Client: What stands out at this site?

Consultant: A tryptophan on a loop, offering both a broad ring and a hydrogen-bond donor. The target is a Bacillales protein with a beta-xylosidase C-terminal concanavalin A-like domain. Every structure and outcome here is computed, with nothing measured at the bench.

Client: The target sequence is: MAEYYKLDRGIDVGNIILSSANIGDPSIQGSFKQQDGRYEIVAGGEDIWGVRDQFHFAYVVHTGDFDFKVRLKSLDMPHLYTKAGIMARAALDADSPHVYMMAFPDNSLRNKNNGGCEFQYRETAGGDSVAIYPDDYTTVPPEFPVQYPDAWLRLKRSGDEFTAFHSSDGRSWKRYTQFAMKLPHECYLGLAITSHASEAAVTAVATDLTLE

The starting minibinder, 94 residues long, is: MTPEEKFDRLLELVEKYPEEAKEEVIAEARKIKKKMTPEDREEIREKAKEALHARLAELHTAYYRGLPDEEIDFIEARIDVYKEMKRVLFFEPD

Backbone model:
Amino acid sequence: MAEYYKLDRGIDVGNIILSSANIGDPSIQGSFKQQDGRYEIVAGGEDIWGVRDQFHFAYVVHTGDFDFKVRLKSLDMPHLYTKAGIMARAALDADSPHVYMMAFPDNSLRNKNNGGCEFQYRETAGGDSVAIYPDDYTTVPPEFPVQYPDAWLRLKRSGDEFTAFHSSDGRSWKRYTQFAMKLPHECYLGLAITSHASEAAVTAVATDLTLE
Amino acid sequence: MTPEEKFDRLLELVEKYPEEAKEEVIAEARKIKKKMTPEDREEIREKAKEALHARLAELHTAYYRGLPDEEIDFIEARIDVYKEMKRVLFFEPD
């Protein structure tokens, strides 16, 4: 009975089983659980930005090309720049290269055109983080709006080419960007969440996670 | 002055006086819009994009570093003007 609970991660039949880790020693340790296709991530961390990251990462080790889709059903807002999304990461080190298709919470009252989703990356270990913005960033409503519980994100890899998409229904996908970057053939792929608040945690809830 | 040279002058004003100069900068952007050749339009579009994206990255970094509200407000004031300049130049009907 007790041993069964310790190995519970294999019970979520028909759904991808994720491992989890705290990256970069966040002050508030995160946690992860999944059941019946529902993925619940609790995260601390100061940010995923700059030259090093602090966050909670729920992931698989994946080799080669992929097409990763997920629905973010909810994301708390301890900060305007709390982040949750799909990350492909070279290593679990805090300064690792990665690509990241993410969403902010519903911060629309503050950042009308910046309360949606974003593609971010770090190209080299210990390098700076960069965000890619849409050309028509100034539009109202935003080009890539995020409306929980229907914030759908997608990240595809074909060799060194990454394509990020957004959807409001999980069926019609709009391309956010296509970006070339070297990343190891074998990478860590999953859900990355940071509270962006060293003294507060965030809870993210995801469903409909597929990996092809 | 060419439309591109006039636009460079507007960027300098926004970087220093985003709140004080906003109305004048927008009025001048409308004048630039009327005189842009297709070549001017492409060059000015890239400069405006770079200026706005640089300030958005600056804002991300300001929150990352926990800078004071006054510094955040100054970055946001410049973003607001750059957004309005782009709207007028490239998205508002002729």

Could K49→L cost the binder some of its grip?

Consultant: Yes, the predicted grip loosens greatly. Binder K49, on helix 3, forms a salt bridge with target D135. Leucine cannot pair with that charge, which may be why no reliable pose emerges.

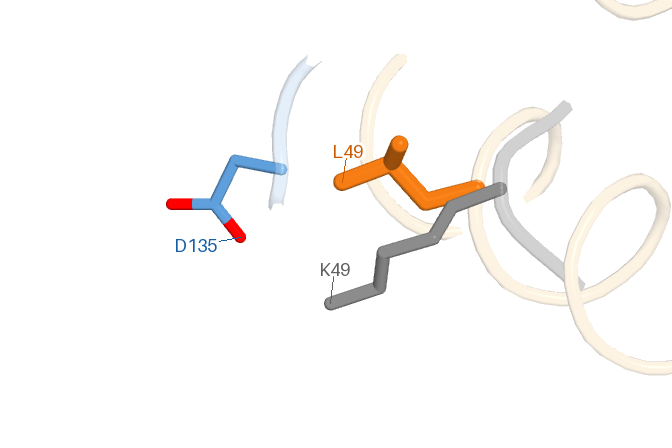
K49→L near target D135, with the old side chain gray, the new one orange and target residues blue. Here and below, any dashes link polar atoms that lie close in one sampled model; the text counts only contacts that most of the models share.

Client: What happens to binding if we go with H60→F?

Consultant: Predicted binding gets much weaker. H60, also on helix 3, rests against target W49 and Y81 and hydrogen-bonds to Y133. The variant's placement is uncertain, but phenylalanine keeps a ring without the polar atoms, suggesting that those matter.

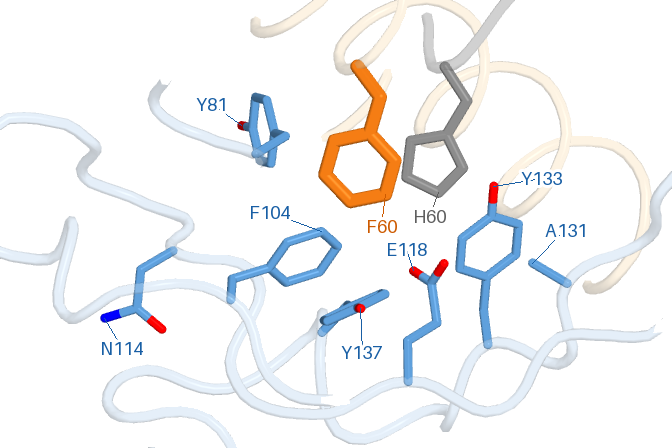
H60→F among target Y81, F104, E118 and Y133.

Client: Evaluate E76→R against the running best.

Consultant: It probably underperforms, and has no dependable pose. On helix 4, E76 pairs with target R110. Reversing the charge plausibly turns attraction into repulsion.

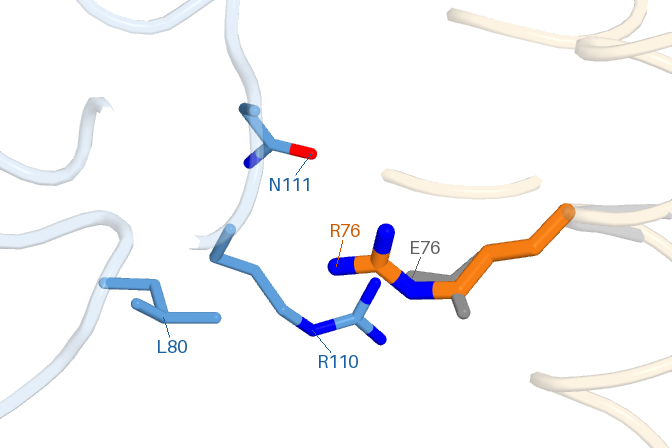
E76→R near target R110, overlaid on the earlier pose.

Client: What consequence does L52→K+L56→D+H60→Y have?

Consultant: Modelled binding becomes far weaker. Both helix 3 leucines touch target Y137, and L56 also meets Y133. Charges may suit those rings poorly, but H60 gains bulk too, and without a trustworthy pose the blame stays shared.

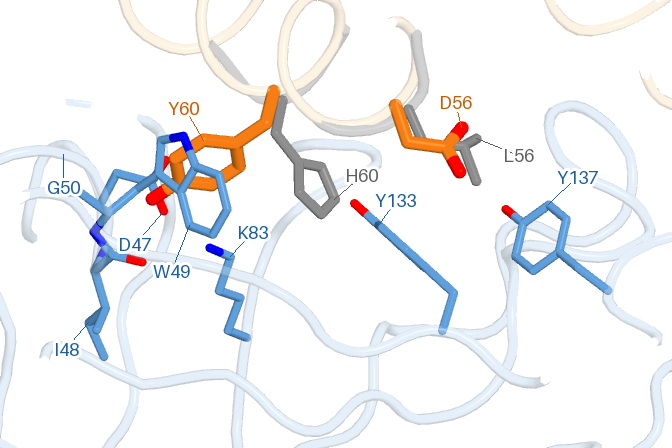
H60→Y and L56→D near target W49, Y133 and Y137, overlaid on the earlier pose.

Client: Could T61→E loosen the grip?

Consultant: Yes, sharply, in the prediction. T61 on helix 3 hydrogen-bonds to target W49. Glutamate could accept such a bond but may be too long here; the model finds no convincing arrangement.

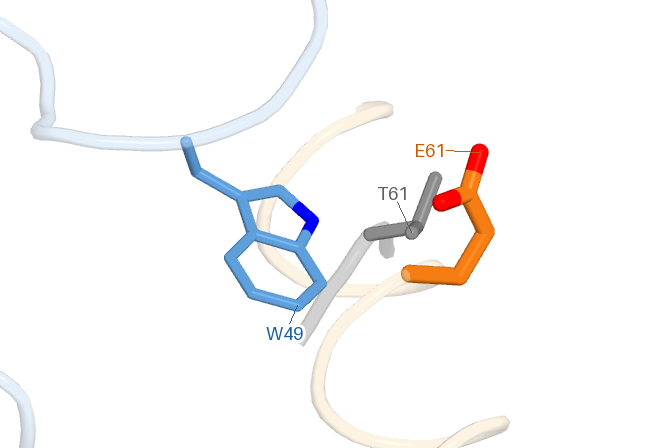
T61→E beside target W49.

Client: What if we go with A57→F+Y64→A+K86→R?

Consultant: Binding is expected to weaken. On helix 3, A57 grazes target W49 and Y133, while Y64 covers D47, W49 and G50. K86, on helix 4, leans on target T138. Crowding at 57 or lost surface at 64 could contribute, but the pose is unresolved and no mutation is isolated.

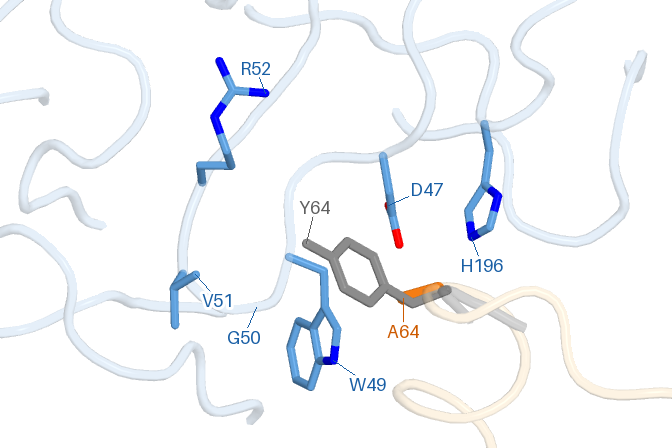
Y64→A near target D47, W49 and G50.

Client: How does H53→K+I72→K+R87→L compare with the running best?

Consultant: It probably falls far short, with no settled pose. H53 on helix 3 lies against target Y133. On helix 4, I72 only brushes target R110 and R87 has no steady partner. Losing the histidine ring or putting lysine near R110 might hurt, though this round cannot separate them.

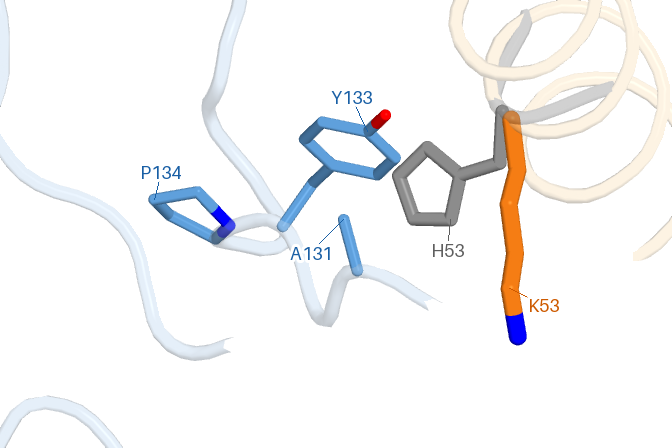
H53→K near target Y133 and P134, overlaid on the earlier pose.

Client: What does H60→V do to binding?

Consultant: Predicted binding becomes much weaker, and the binder cannot be placed reliably. Valine offers less surface to target W49 and Y81 and no hydrogen bond to Y133. Like phenylalanine, it may be too nonpolar.

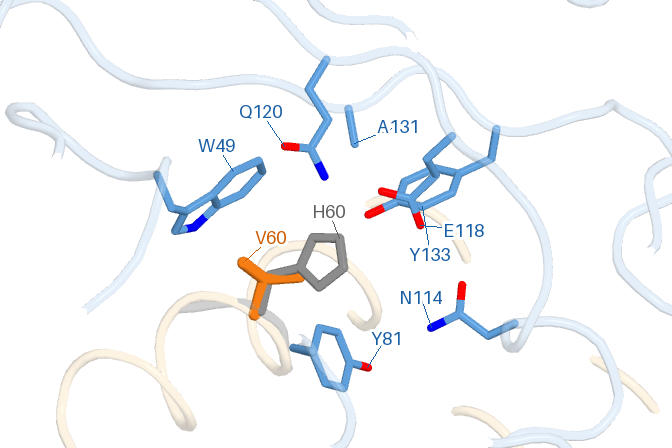
H60→V among target W49, Y81 and Y133, overlaid on the earlier pose.

Client: Could L56→F+Y63→F+Y64→F cost some grip?

Consultant: Yes, the computed grip loosens severely. Y63 on helix 3 sits against target H79 and Y81 and hydrogen-bonds to R110. Both binder tyrosines lose their hydroxyls, while position 56 grows beside target Y133 and Y137. With the pose in doubt, the cause remains open.

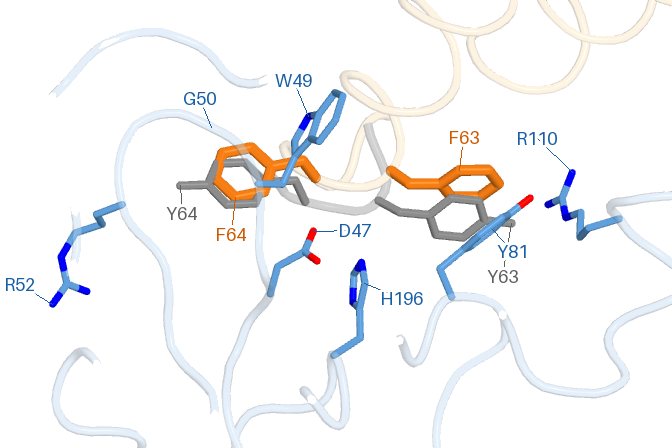
Y63→F and Y64→F near target D47, W49, Y81 and R110.

Client: What happens with L52→F+L56→F+L59→V?

Consultant: Modelled binding gets far weaker, leaving no credible pose. Rings replace the leucines against target Y133 and Y137, and L59, which just reaches target Y81 from helix 3, shrinks. Crowding is plausible but unproven.

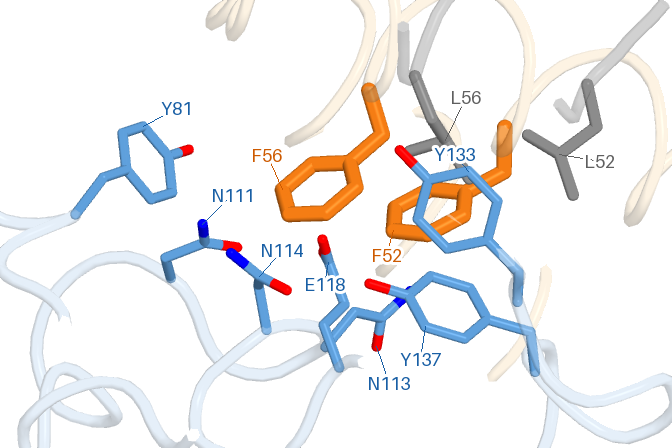
L52→F and L56→F near target Y133 and Y137.

Client: Evaluate Y63→H+Y64→S+K83→R against the running best.

Consultant: It probably outperforms the starting design, and becomes the running best. H63 keeps tyrosine's packing on target H79 and Y81 but drops the bond to R110; binder E76 loses its salt bridge there too. S64 trades broad coverage for a hydrogen bond and packing with target D47. On helix 4, binder K83 merely touches target T138, whereas R83 hydrogen-bonds to the backbone of target K112 and Y137. Arginine's multiple donors suit loop carbonyls, though the credit belongs to the whole set.

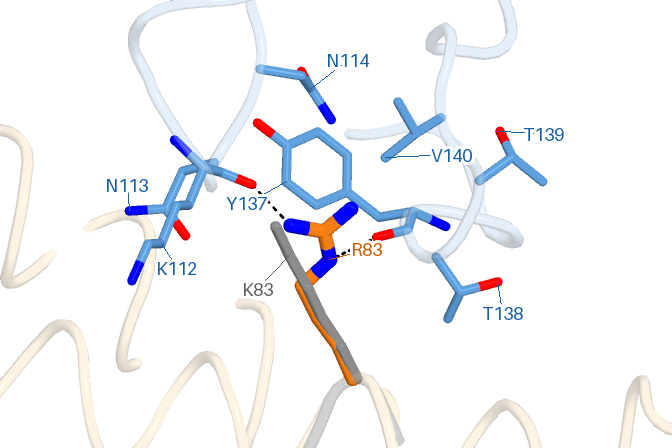
K83→R near target K112, Y137 and T138.

Client: What consequence does L59→A+E76→D+F91→M have on that background?

Consultant: Essentially none for predicted binding, so the running best stays. A59 still grazes target Y81, and D76, unlike the now unpaired glutamate, hydrogen-bonds to target N113. On helix 4, M91 touches target T139 in place of phenylalanine's D136 and T138. Binder L56 and S64 gain packing, while K86 loses a bond to the backbone of target D135. Gains and losses may cancel.

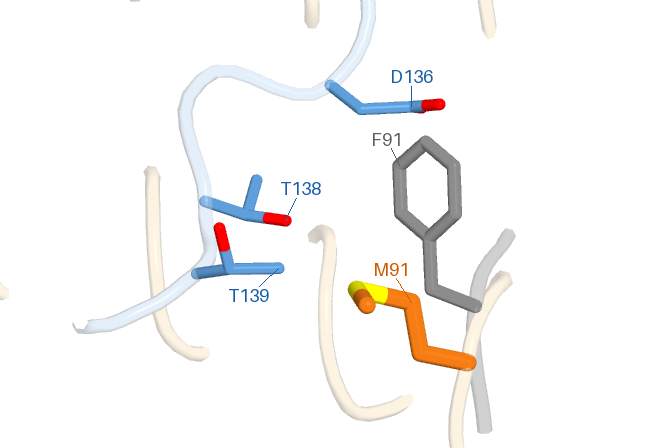
F91→M near target D136, T138 and T139.

Client: Could H60→L cost some grip?

Consultant: Yes, a great deal, by prediction, and no firm pose remains. In the running best, H60 packs against target W49 and Y81 without its earlier hydrogen bond, so that bond's loss cannot explain this. The nearby polar groups may simply disfavor a greasy neighbor.

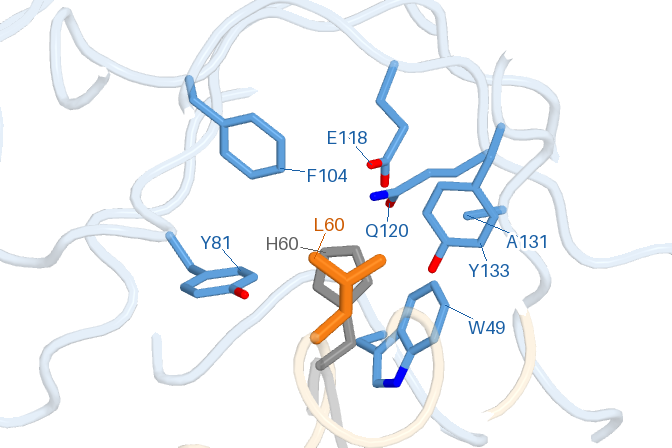
H60→L among target W49, Y81, E118 and Q120, overlaid on the earlier pose.

Client: What happens if we go with A57→R?

Consultant: Nothing really; modelled binding is roughly unchanged, and alanine stays. A57 hydrogen-bonds through its backbone to target Y133. Arginine instead lies along target V130 and Y133 and bonds to the backbone of A131, apparently an even trade.

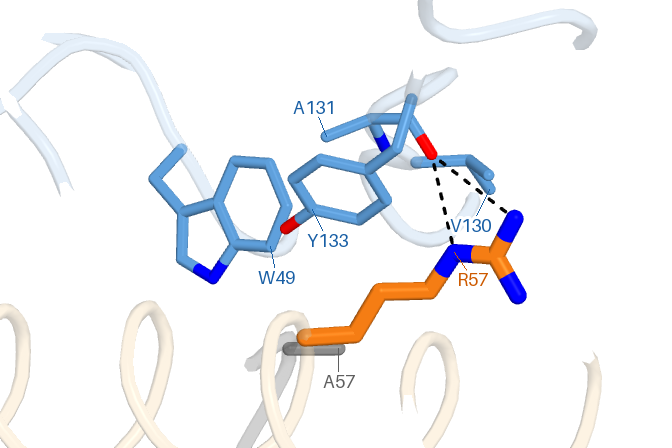
A57→R near target V130, A131 and Y133.

Client: How does A57→N compare with the running best?

Consultant: It probably does better, and is carried forward. Asparagine keeps the backbone bond to target Y133 and adds side-chain hydrogen bonding and packing with it. Binder H60 also gains contact with target F104 and a bond to E118, while S64 reaches target W49. A short amide seems to engage the tyrosine while letting the helix settle closer.

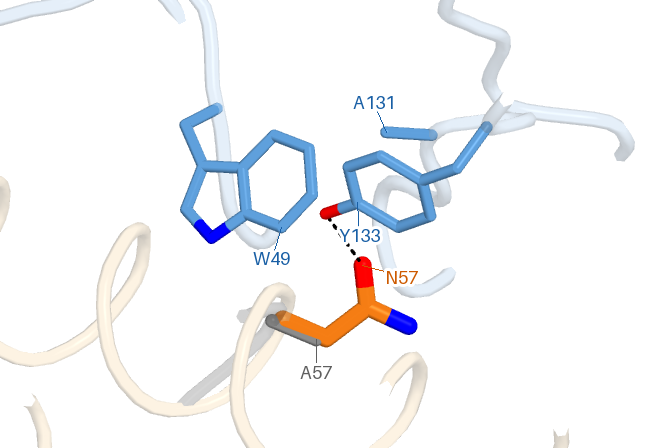
A57→N near target W49, A131 and Y133.

Client: What consequence does H60→Q have?

Consultant: Predicted binding is about the same, so histidine stays. Glutamine keeps the packing on target W49 and Y81 and the bond to E118, and adds bonds to target K83, Q120 and Y133. It gives up target F104, and binder F91 loses target T138. Compact, polar character appears to matter more here than a ring.

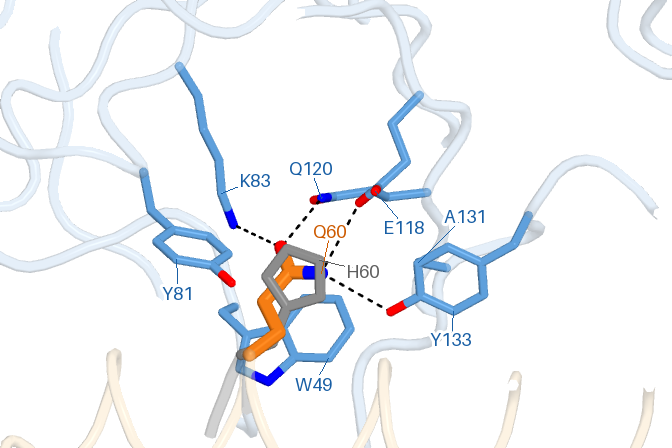
H60→Q among target W49, Y81, K83, E118, Q120 and Y133.

Client: Which design comes out best overall?

Consultant: The one carrying A57→N+Y63→H+Y64→S+K83→R, which has a confidently modelled interface and is predicted to bind far better than the start. Its sequence is: MTPEEKFDRLLELVEKYPEEAKEEVIAEARKIKKKMTPEDREEIREKAKEALHARLNELHTAHSRGLPDEEIDFIEARIDVYREMKRVLFFEPD

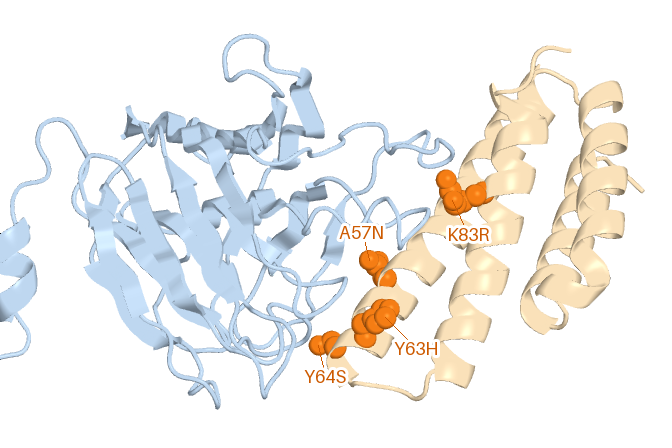
The final complex, with the target pale blue, the binder pale orange and side chains differing from the start as orange spheres.

Client: What does this target want from a binder?

Consultant: The predictions favor a helix 3 that combines packing with well-placed polar groups. Binder position 60 prefers histidine or glutamine between target W49, Y81 and E118. Position 57 favors asparagine against target Y133, with lysine at 49 for target D135 and threonine at 61 for target W49.

Binder L52, H53 and L56 cover target Y133 and Y137, though they are only tested in combinations. Binder H63, S64 and R83 are favored as a set, meeting target H79 and Y81, D47 and W49, and the loops around N113 and Y137, respectively. Binder K86, R87 and F91 line the target's D135 to T138 stretch.

The predictions argue against nonpolar residues at 60, leucine at 49, glutamate at 61 and, at least in the starting design, arginine at 76. Combinations that put charges or larger rings at 52 and 56 also fare poorly, and extra hydrogen bonds alone do not guarantee stronger predicted binding.